The target is glycine cleavage system protein H from an unclassified Desulfovibrio, possibly a single domain of it: MSLIPEDLRYSKDHMWVRMKDGEAVIGVTDYAQAQMDGITYMRIPSAGSHLAVGEVCGMVESSKPTKDLICPVKGEVAEANVALDSTPELCNKDPYGKGWILRIKTVEAPKDLMDAAAYADFCKTASK

The starting binder is a nanobody of 112 residues: EVQLVESGGGLVQAGGSLRLSCVASGITGGLNFMAWYRQPPGNERDWVATILDNRLYYADSVKGRFTVSRDNAKNTLYLQMNSLEPEDTATYYCWDLDRGIWGQGTLVTVSS

Predicted structure:
């Protein structure tokens, strides 16, 4: 099974993006969650918030140092995943499915996102 | 009920400074996830700065010139703007990302 789904786009800050019909769903990649062993808390913004590319849109607490969530798209938060309030480990167990974080209405295609192959290469070189 | 009110905007010459305030009323629990945005005339809103708990973040265009801070005893968010340039001319808004609310803005005009 691929660690990096082929139908998604990826940021240098280890966020995945699923684009459909003027909306983007975002979350942390399987690579990123593996470095955040045992996620215990997620801080994310409320629906109605406007976010820019590169803006901090939350943070993750785990047994490792706190990690900032860096928004990979520009738009308005339509929905935040409320399941993460009680079950933040969904980001560890199912990062591309139930571990989604925000659904964002976006008016423009995000740029500077990688496809799966480019992201896989990025993870190899960034680790060095 | 819950409101954010910005103030401190005005006309200033390039190279000058201003301090913006955003007073929150009707809240409990402090100002812990707050941002400043700006909307230049005829353009879309741009992100300026964010405070998340004790962490500070800045857009590249303002880094080193602007400082975000807060005083939770006064329920007030601040933006200290130094070395102002004409391209900083905009309406500045504060935004509470925990509560999903924003103010009506304060106009800053930087003349050369």
């Amino acid at each position: 099974m691929s660690l990096i789904p082929e139908d998604l786009r990826y940021s240098k800050d280890h966020m995945w993006v699923r684009m459909k019909d003027g909306e983007a769903v975002i979350g942390v990649t399987d690579y990123a969650q593996a470095q955040m062993d045992g996620i215990t808390y997620m801080r994310i913004p409320s629906a109605g918030s406007h976010l820019a590319v590169g803006e901090v849109c939350g943070m993750v607490e785990s047994s490792k140092p706190t990690k900032d969530l860096i928004c990979p798209v520009k738009g308005e938060v339509a929905e935040a995943n409320v399941a993460l309030d009680s079950t933040p480990e969904l980001c560890n167990k199912d990062p591309y499915g139930k571990g989604w974080i925000l659904r964002i209405k976006t008016v423009e295609a995000p740029k500077d996102l990688m496809d799966a192959a480019a992201y896989a290469d990025f993870c190899k070189t960034a680790s060095k | 009920e819950v409101q954010l009110v910005e103030s401190g905007g005005g006309l200033v010459q390039a190279g000058g400074s201003l301090r913006l305030s955003c007073v929150a009323s009707g809240i409990t629990g402090g100002l812990n996830f707050m941002a400043w945005y700006r909307q230049p005339p005829g353009n879309e809103r741009d992100w300026v700065a964010t405070i998340l708990d004790n962490r500070l973040y800045y857009a590249d265009s303002v880094k080193g010139r602007f400082t975000v801070s807060r005083d939770n005893a006064k329920n007030t968010l601040y933006l200290q703007m130094n070395s102002l340039e004409p391209e900083d001319t905009a309406t500045y808004y504060c935004w509470d990302l925990d509560r999903g609310i924003w103010g009506q803005g304060t106009l800053v005009t930087v003349s050369s």

Every structure and outcome here is computed, and none rests on a binding measurement. Numbering runs sequentially along each chain, not by an antibody scheme.

The binder's CDR1 residue F33 rests on target P45 and C57. CDR2 covers a charged stretch, with binder D53 and R55 forming salt bridges to target R43 and D68. CDR3 lies along target P45 to H50. The framework also takes part: Y37 and W47 meet target E55, and E44 pairs with target K74. Each trial is compared with the parent, the best design so far.

The first trial is L97I+G100K, in CDR3. L97 lies against target P45 and S49 and shares a backbone hydrogen bond with S46, while G100 grazes S46 and A47. The result is a large predicted loss, and the parent stays. The variant cannot be placed reliably on the target, and neither substitution can be blamed individually.

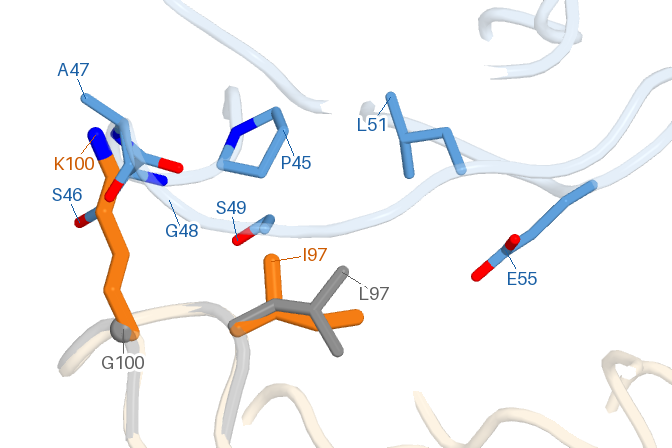
L97I+G100K laid onto the parent's pose near target P45, S46 and S49, with old side chains gray, new ones orange and target residues blue. Throughout, dashed lines are the polar contacts of just the one model drawn; the text counts only contacts that most of the models share.

Next, D53F replaces the CDR2 aspartate that pairs with target R43. It comes out far behind in the prediction and is dropped. No dependable pose emerges. In this parent, a phenyl ring apparently cannot make up for the salt bridge.

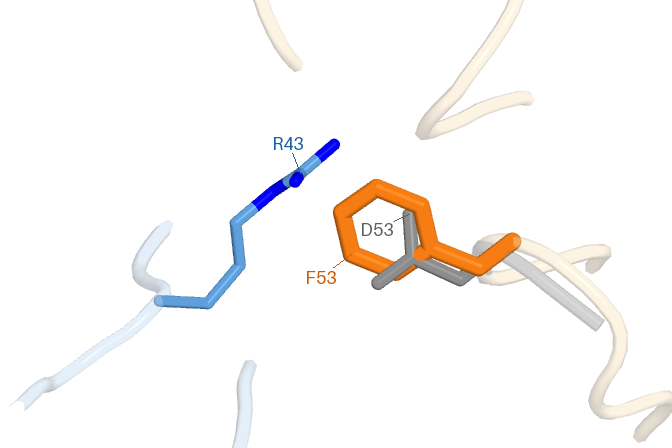
D53F laid onto the parent's pose beside target R43.

F33W enlarges the CDR1 ring that rests on target P45 and C57. Predicted affinity increases, and this variant becomes the parent. Tryptophan keeps both contacts and extends to target R43 and I44. Binder T50 now meets target V56, although binder L52 leaves G58 and M59. The broader ring probably covers this largely nonpolar patch more fully.

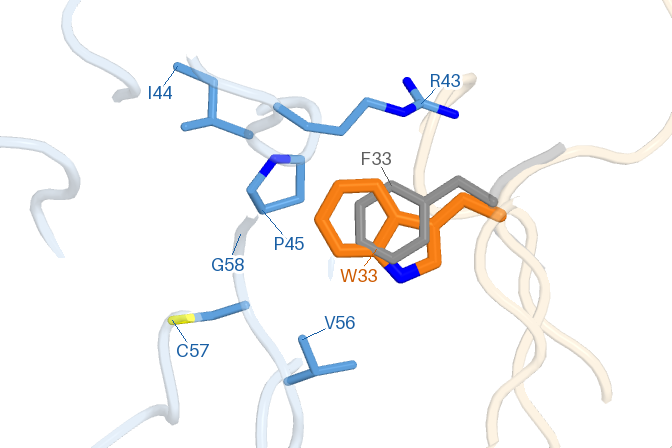
F33W with target R43, I44, P45, V56, C57 and G58.

A35N alters a CDR1 alanine that only just reaches target E55. Computed binding goes down, so alanine stays. Asparagine makes a hydrogen bond to E55, but binder L52 and Y57 lose their packing against target R43 and D68. The new bond may not repay the cost of accommodating a larger polar group.

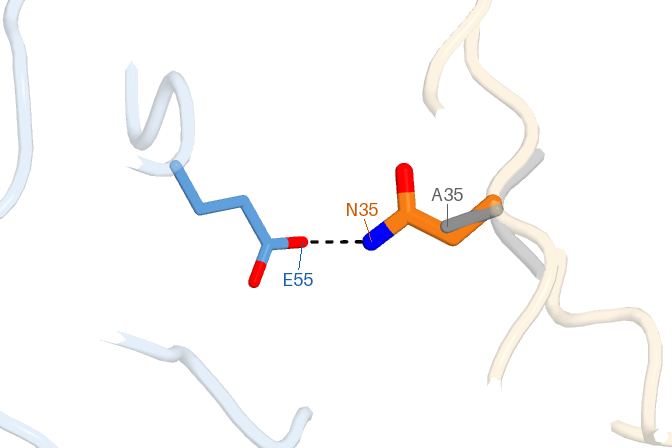
A35N beside target E55.

L52I moves the branch point of a CDR2 side chain that now leans on target R43. It gives a predicted gain and is carried forward. Isoleucine itself only brushes target R43, V56, M59 and D68, but binder W33 gains packing with V56 and binder R55 with D68. The benefit may lie in how its neighbors settle.

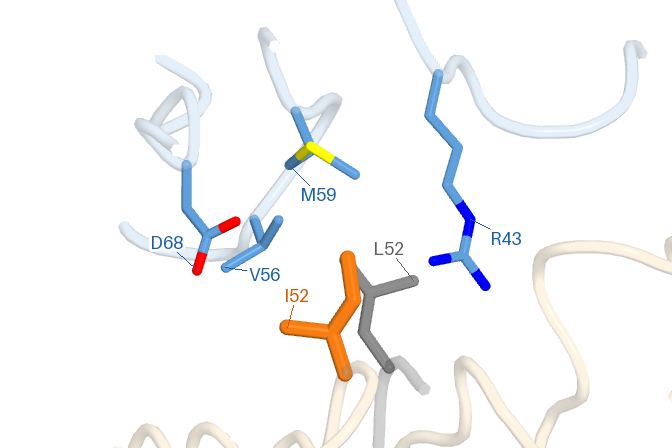
L52I among target R43, V56, M59 and D68.

L97F puts a ring where leucine touches target P45 and hydrogen-bonds to S46 through its backbone. This variant is expected to be a weaker binder and is set aside. Phenylalanine retains those interactions and adds target S49 and L51, while binder W95 loses target H50. The extra bulk may come at that neighbor's expense.

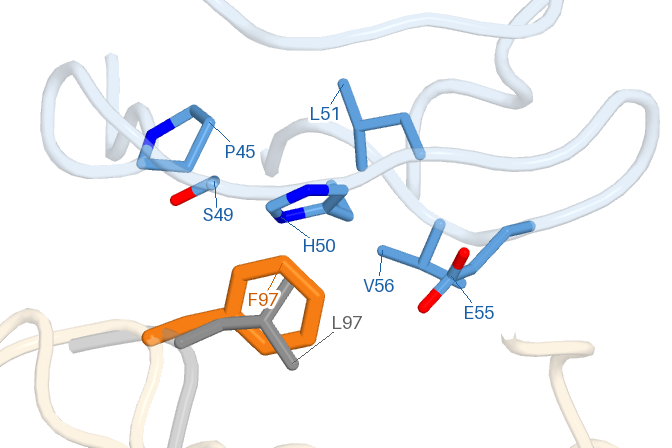
L97F near target P45, S49, H50 and L51.

R55H changes the CDR2 arginine that lies against target D68 and forms a salt bridge with it. Predicted affinity decreases sharply, and arginine is kept. Histidine contacts target M59 instead. Shorter and mostly uncharged, it is probably a poor partner for the aspartate.

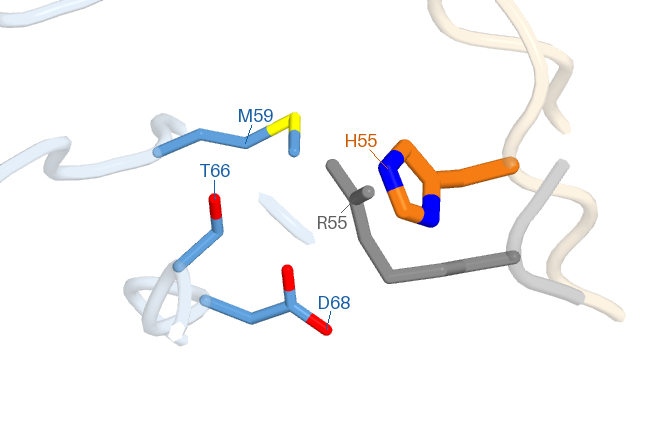
R55H with target M59, T66 and D68.

Y57R+L97M changes CDR2 and CDR3 together. Y57 rests on target V56 and D68 and hydrogen-bonds to D68, while L97 still holds P45 and S46. The pair comes out far behind in the prediction and is discarded. Arginine touches target V56 and I70 and bonds to the G54 backbone, but gives up D68. Methionine keeps P45 without the bonds to S46. Either set of losses could be responsible.

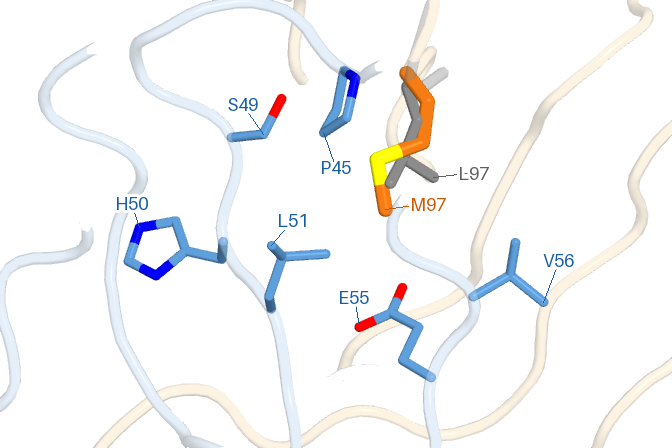
The L97M substitution near target P45, S49, H50 and L51.

D53F is now tried on the parent carrying W33 and I52, where the aspartate still pairs with target R43. Computed binding goes up, and F53 joins the parent. The ring lies against target R43 and M59, and both arginine and methionine can offer good surfaces to an aromatic side chain. The substitutions at 33 and 52 may have made a suitable site for it. A substitution that fares badly in one background can be worth revisiting once its neighbors change.

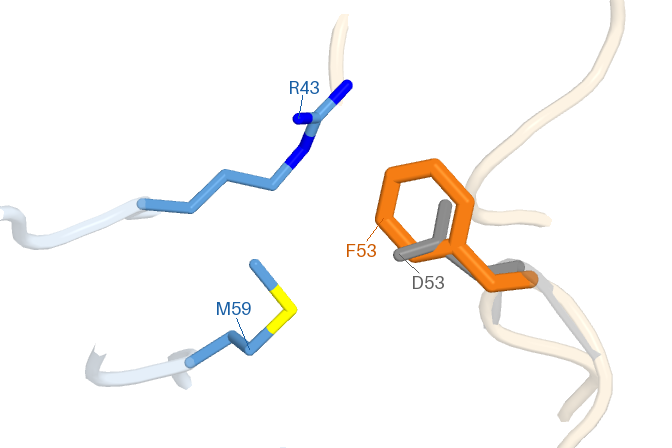
D53F with target R43 and M59.

R99S shortens a CDR3 residue that has only glancing contact with target S46. A large predicted loss follows, so R99 remains. Serine touches S46 just as lightly, and binder G100 loses its backbone hydrogen bond to that residue. Arginine may support the loop's shape, but the contacts do not explain so large an effect.

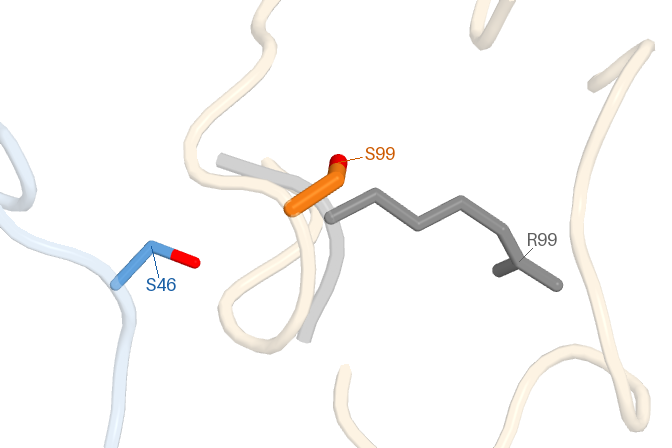
R99S beside target S46.

N32H changes a CDR1 residue that skims target R43. Predicted affinity is essentially unchanged, and the parent is retained. Histidine also just skims R43, suggesting that this position is peripheral.

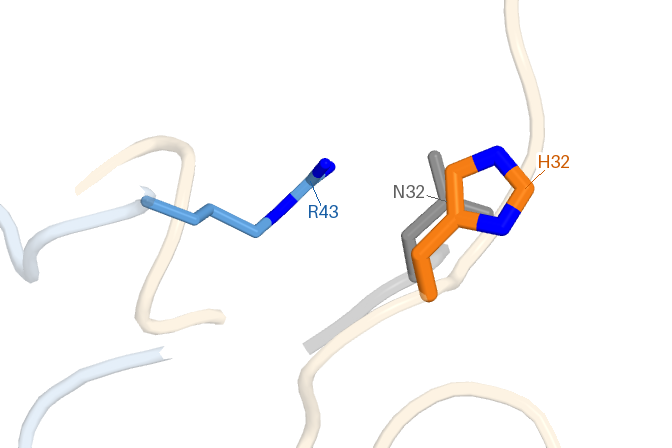
N32H beside target R43.

W95F shrinks the CDR3 ring that lies against target S49. The variant comes out about level in the prediction and does not replace the parent. Phenylalanine preserves the S49 contact, so the smaller ring seems sufficient here.

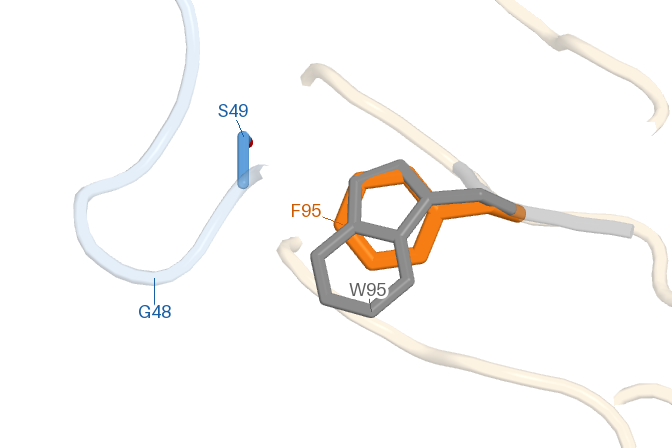
W95F near target G48 and S49.

W33F makes the same exchange in CDR1, where tryptophan spans target R43 to P45 and V56 to G58. This time computed binding goes down steeply, and tryptophan stays. Phenylalanine no longer reaches R43 or I44, and binder G100 loses its bond to target S46. This agrees with the earlier F33W trial: the larger ring's reach appears to matter.

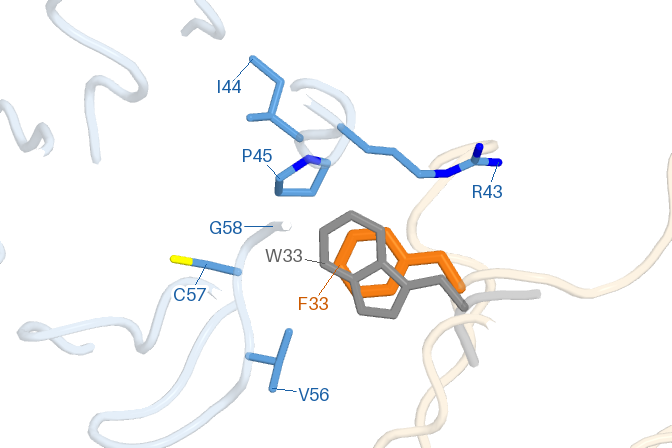
W33F with target R43, I44, P45, V56, C57 and G58.

L97K+G100N returns to CDR3, where L97 touches target P45 and both residues bond to S46 through their backbones. The variant is expected to be a stronger binder, and both substitutions are carried forward. Lysine forms a salt bridge with target E55 and a hydrogen bond to the H50 backbone, while asparagine settles against S49. The loop gives up bonds to S46, and binder Y57 gains target I70. The new charge pair is a plausible cause, though the trial cannot divide the credit.

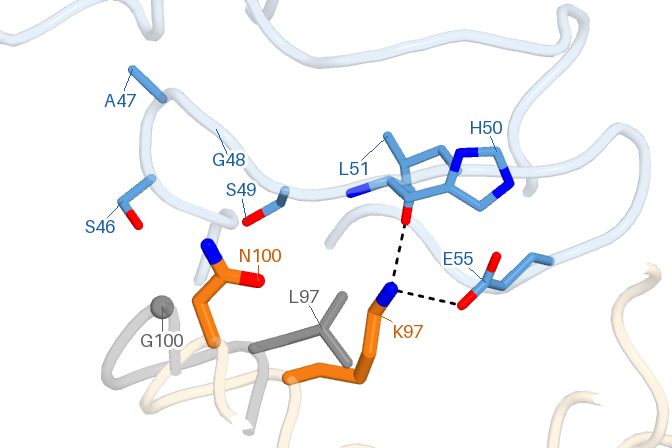
L97K+G100N with target S46, S49, H50 and E55.

K97E reverses the charge of the lysine that engages target E55 and H50. Predicted affinity decreases greatly, so lysine is kept. Glutamate instead touches target P45 and hydrogen-bonds to S49, while binder W33 loses I44 and P45. Repulsion from target E55 is a likely reason. This supports a positive charge over a negative one here, without showing how much of the preceding gain belongs to lysine.

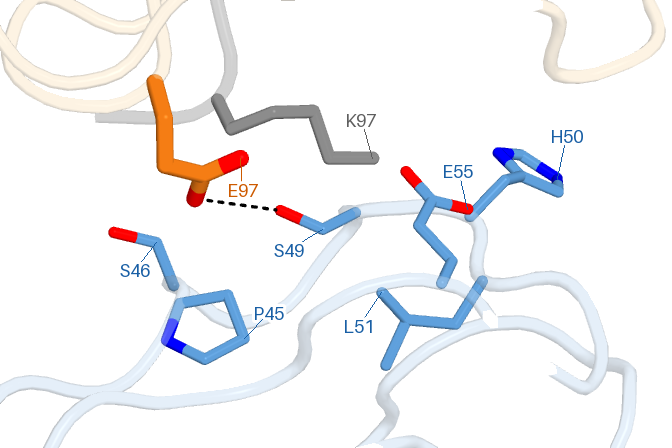
K97E near target P45, S49, H50 and E55.

T50V swaps a hydroxyl for a methyl group on the CDR2 threonine that touches target V56. It brings a large predicted loss and is not adopted. The variant has no reliable placement on the target. The two side chains are similar in shape, so the hydroxyl may matter, although the parent's interface contacts do not show why.

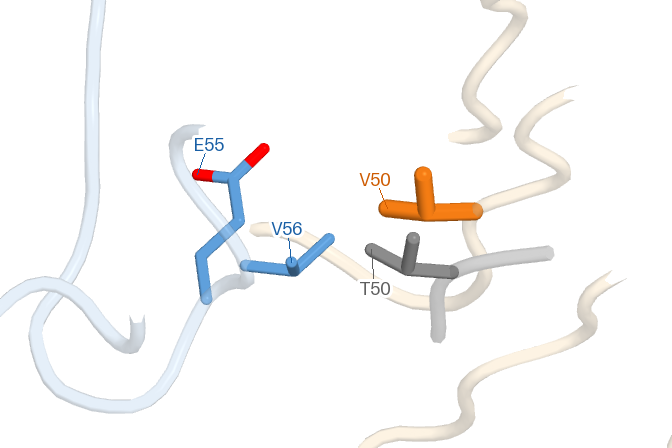
T50V near target E55 and V56.

I52T makes the CDR2 residue resting on target M59 smaller and more polar. It comes out well behind in the prediction, leaving isoleucine in place. Threonine touches target V56, M59 and D68 and hydrogen-bonds to D68, while binder R55 loses its packing there. A hydroxyl may be costly at this site or may disturb the arginine. As with A35N, an added hydrogen bond does not ensure a predicted gain.

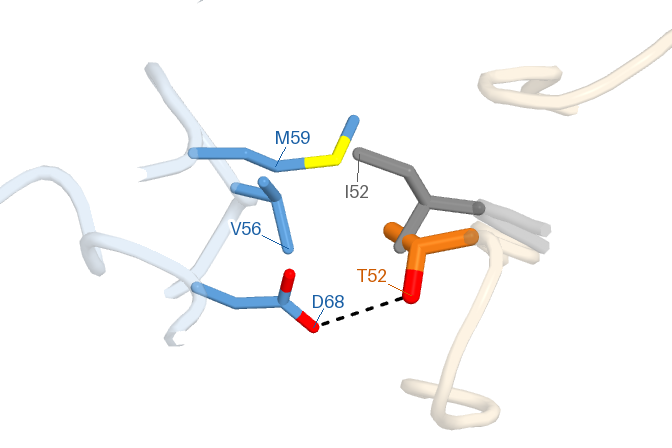
I52T among target V56, M59 and D68.

R55K keeps the positive charge on the residue paired with target D68. Computed binding goes down, though less than it does with histidine in the earlier parent, and R55 stays. Lysine preserves the salt bridge and adds hydrogen bonds to target T66, but binder Y37 and T50 lose packing with target E55 and V56. Charge seems to be only part of the requirement, with arginine's shape perhaps seating the binder better.

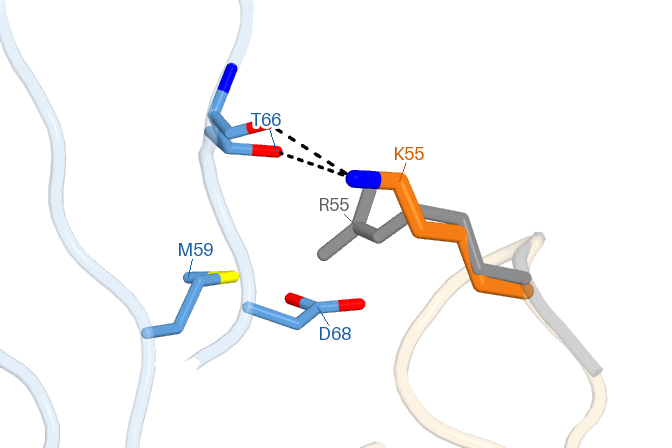
R55K with target M59, T66 and D68.

Y57D replaces the tyrosine that covers target V56, D68 and I70 and hydrogen-bonds to D68. The variant is expected to be a much weaker binder and is dropped. No trustworthy pose is found. Removing the ring and placing a negative charge near D68 could both contribute.

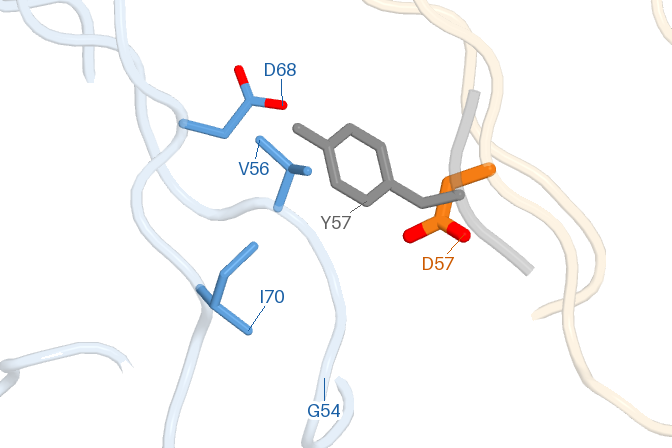
Y57D near target G54, V56, D68 and I70.

The best design overall carries F33W+L52I+D53F+L97K+G100N. It comes out far ahead of the start in the prediction, and its interface is modelled with confidence.

Its sequence is: EVQLVESGGGLVQAGGSLRLSCVASGITGGLNWMAWYRQPPGNERDWVATIIFNRLYYADSVKGRFTVSRDNAKNTLYLQMNSLEPEDTATYYCWDKDRNIWGQGTLVTVSS

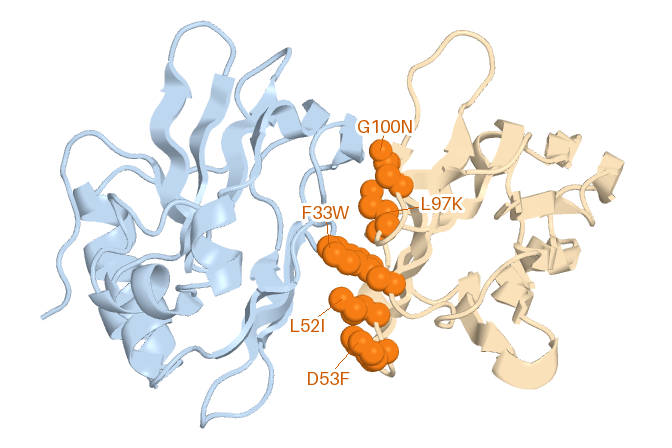
The final complex, with the target pale blue, the binder pale orange and side chains that differ from the start shown as orange spheres.

Against this target, the predictions favor nonpolar cover flanked by matched charges. Binder position 33 prefers tryptophan, broad enough to span target R43, I44, P45, V56 and C57. Isoleucine at 52 and phenylalanine at 53 cover target M59, with that ring favored only once W33 and I52 are present. Target D68 is best served by binder R55 and Y57, whose ring also covers V56 and I70. Target E55 suits lysine at 97, adopted together with N100. Binder Y37, W47, E44 and D98 complete the interface, though no trial tests them.

The predictions argue against acidic residues at binder positions 57 and 97, phenylalanine at 97, the polar substitutions A35N and I52T, and histidine or lysine at 55. They also favor keeping T50 and R99, whose contacts understate their apparent importance. Histidine at 32 and phenylalanine at 95 are tolerated, with no predicted benefit.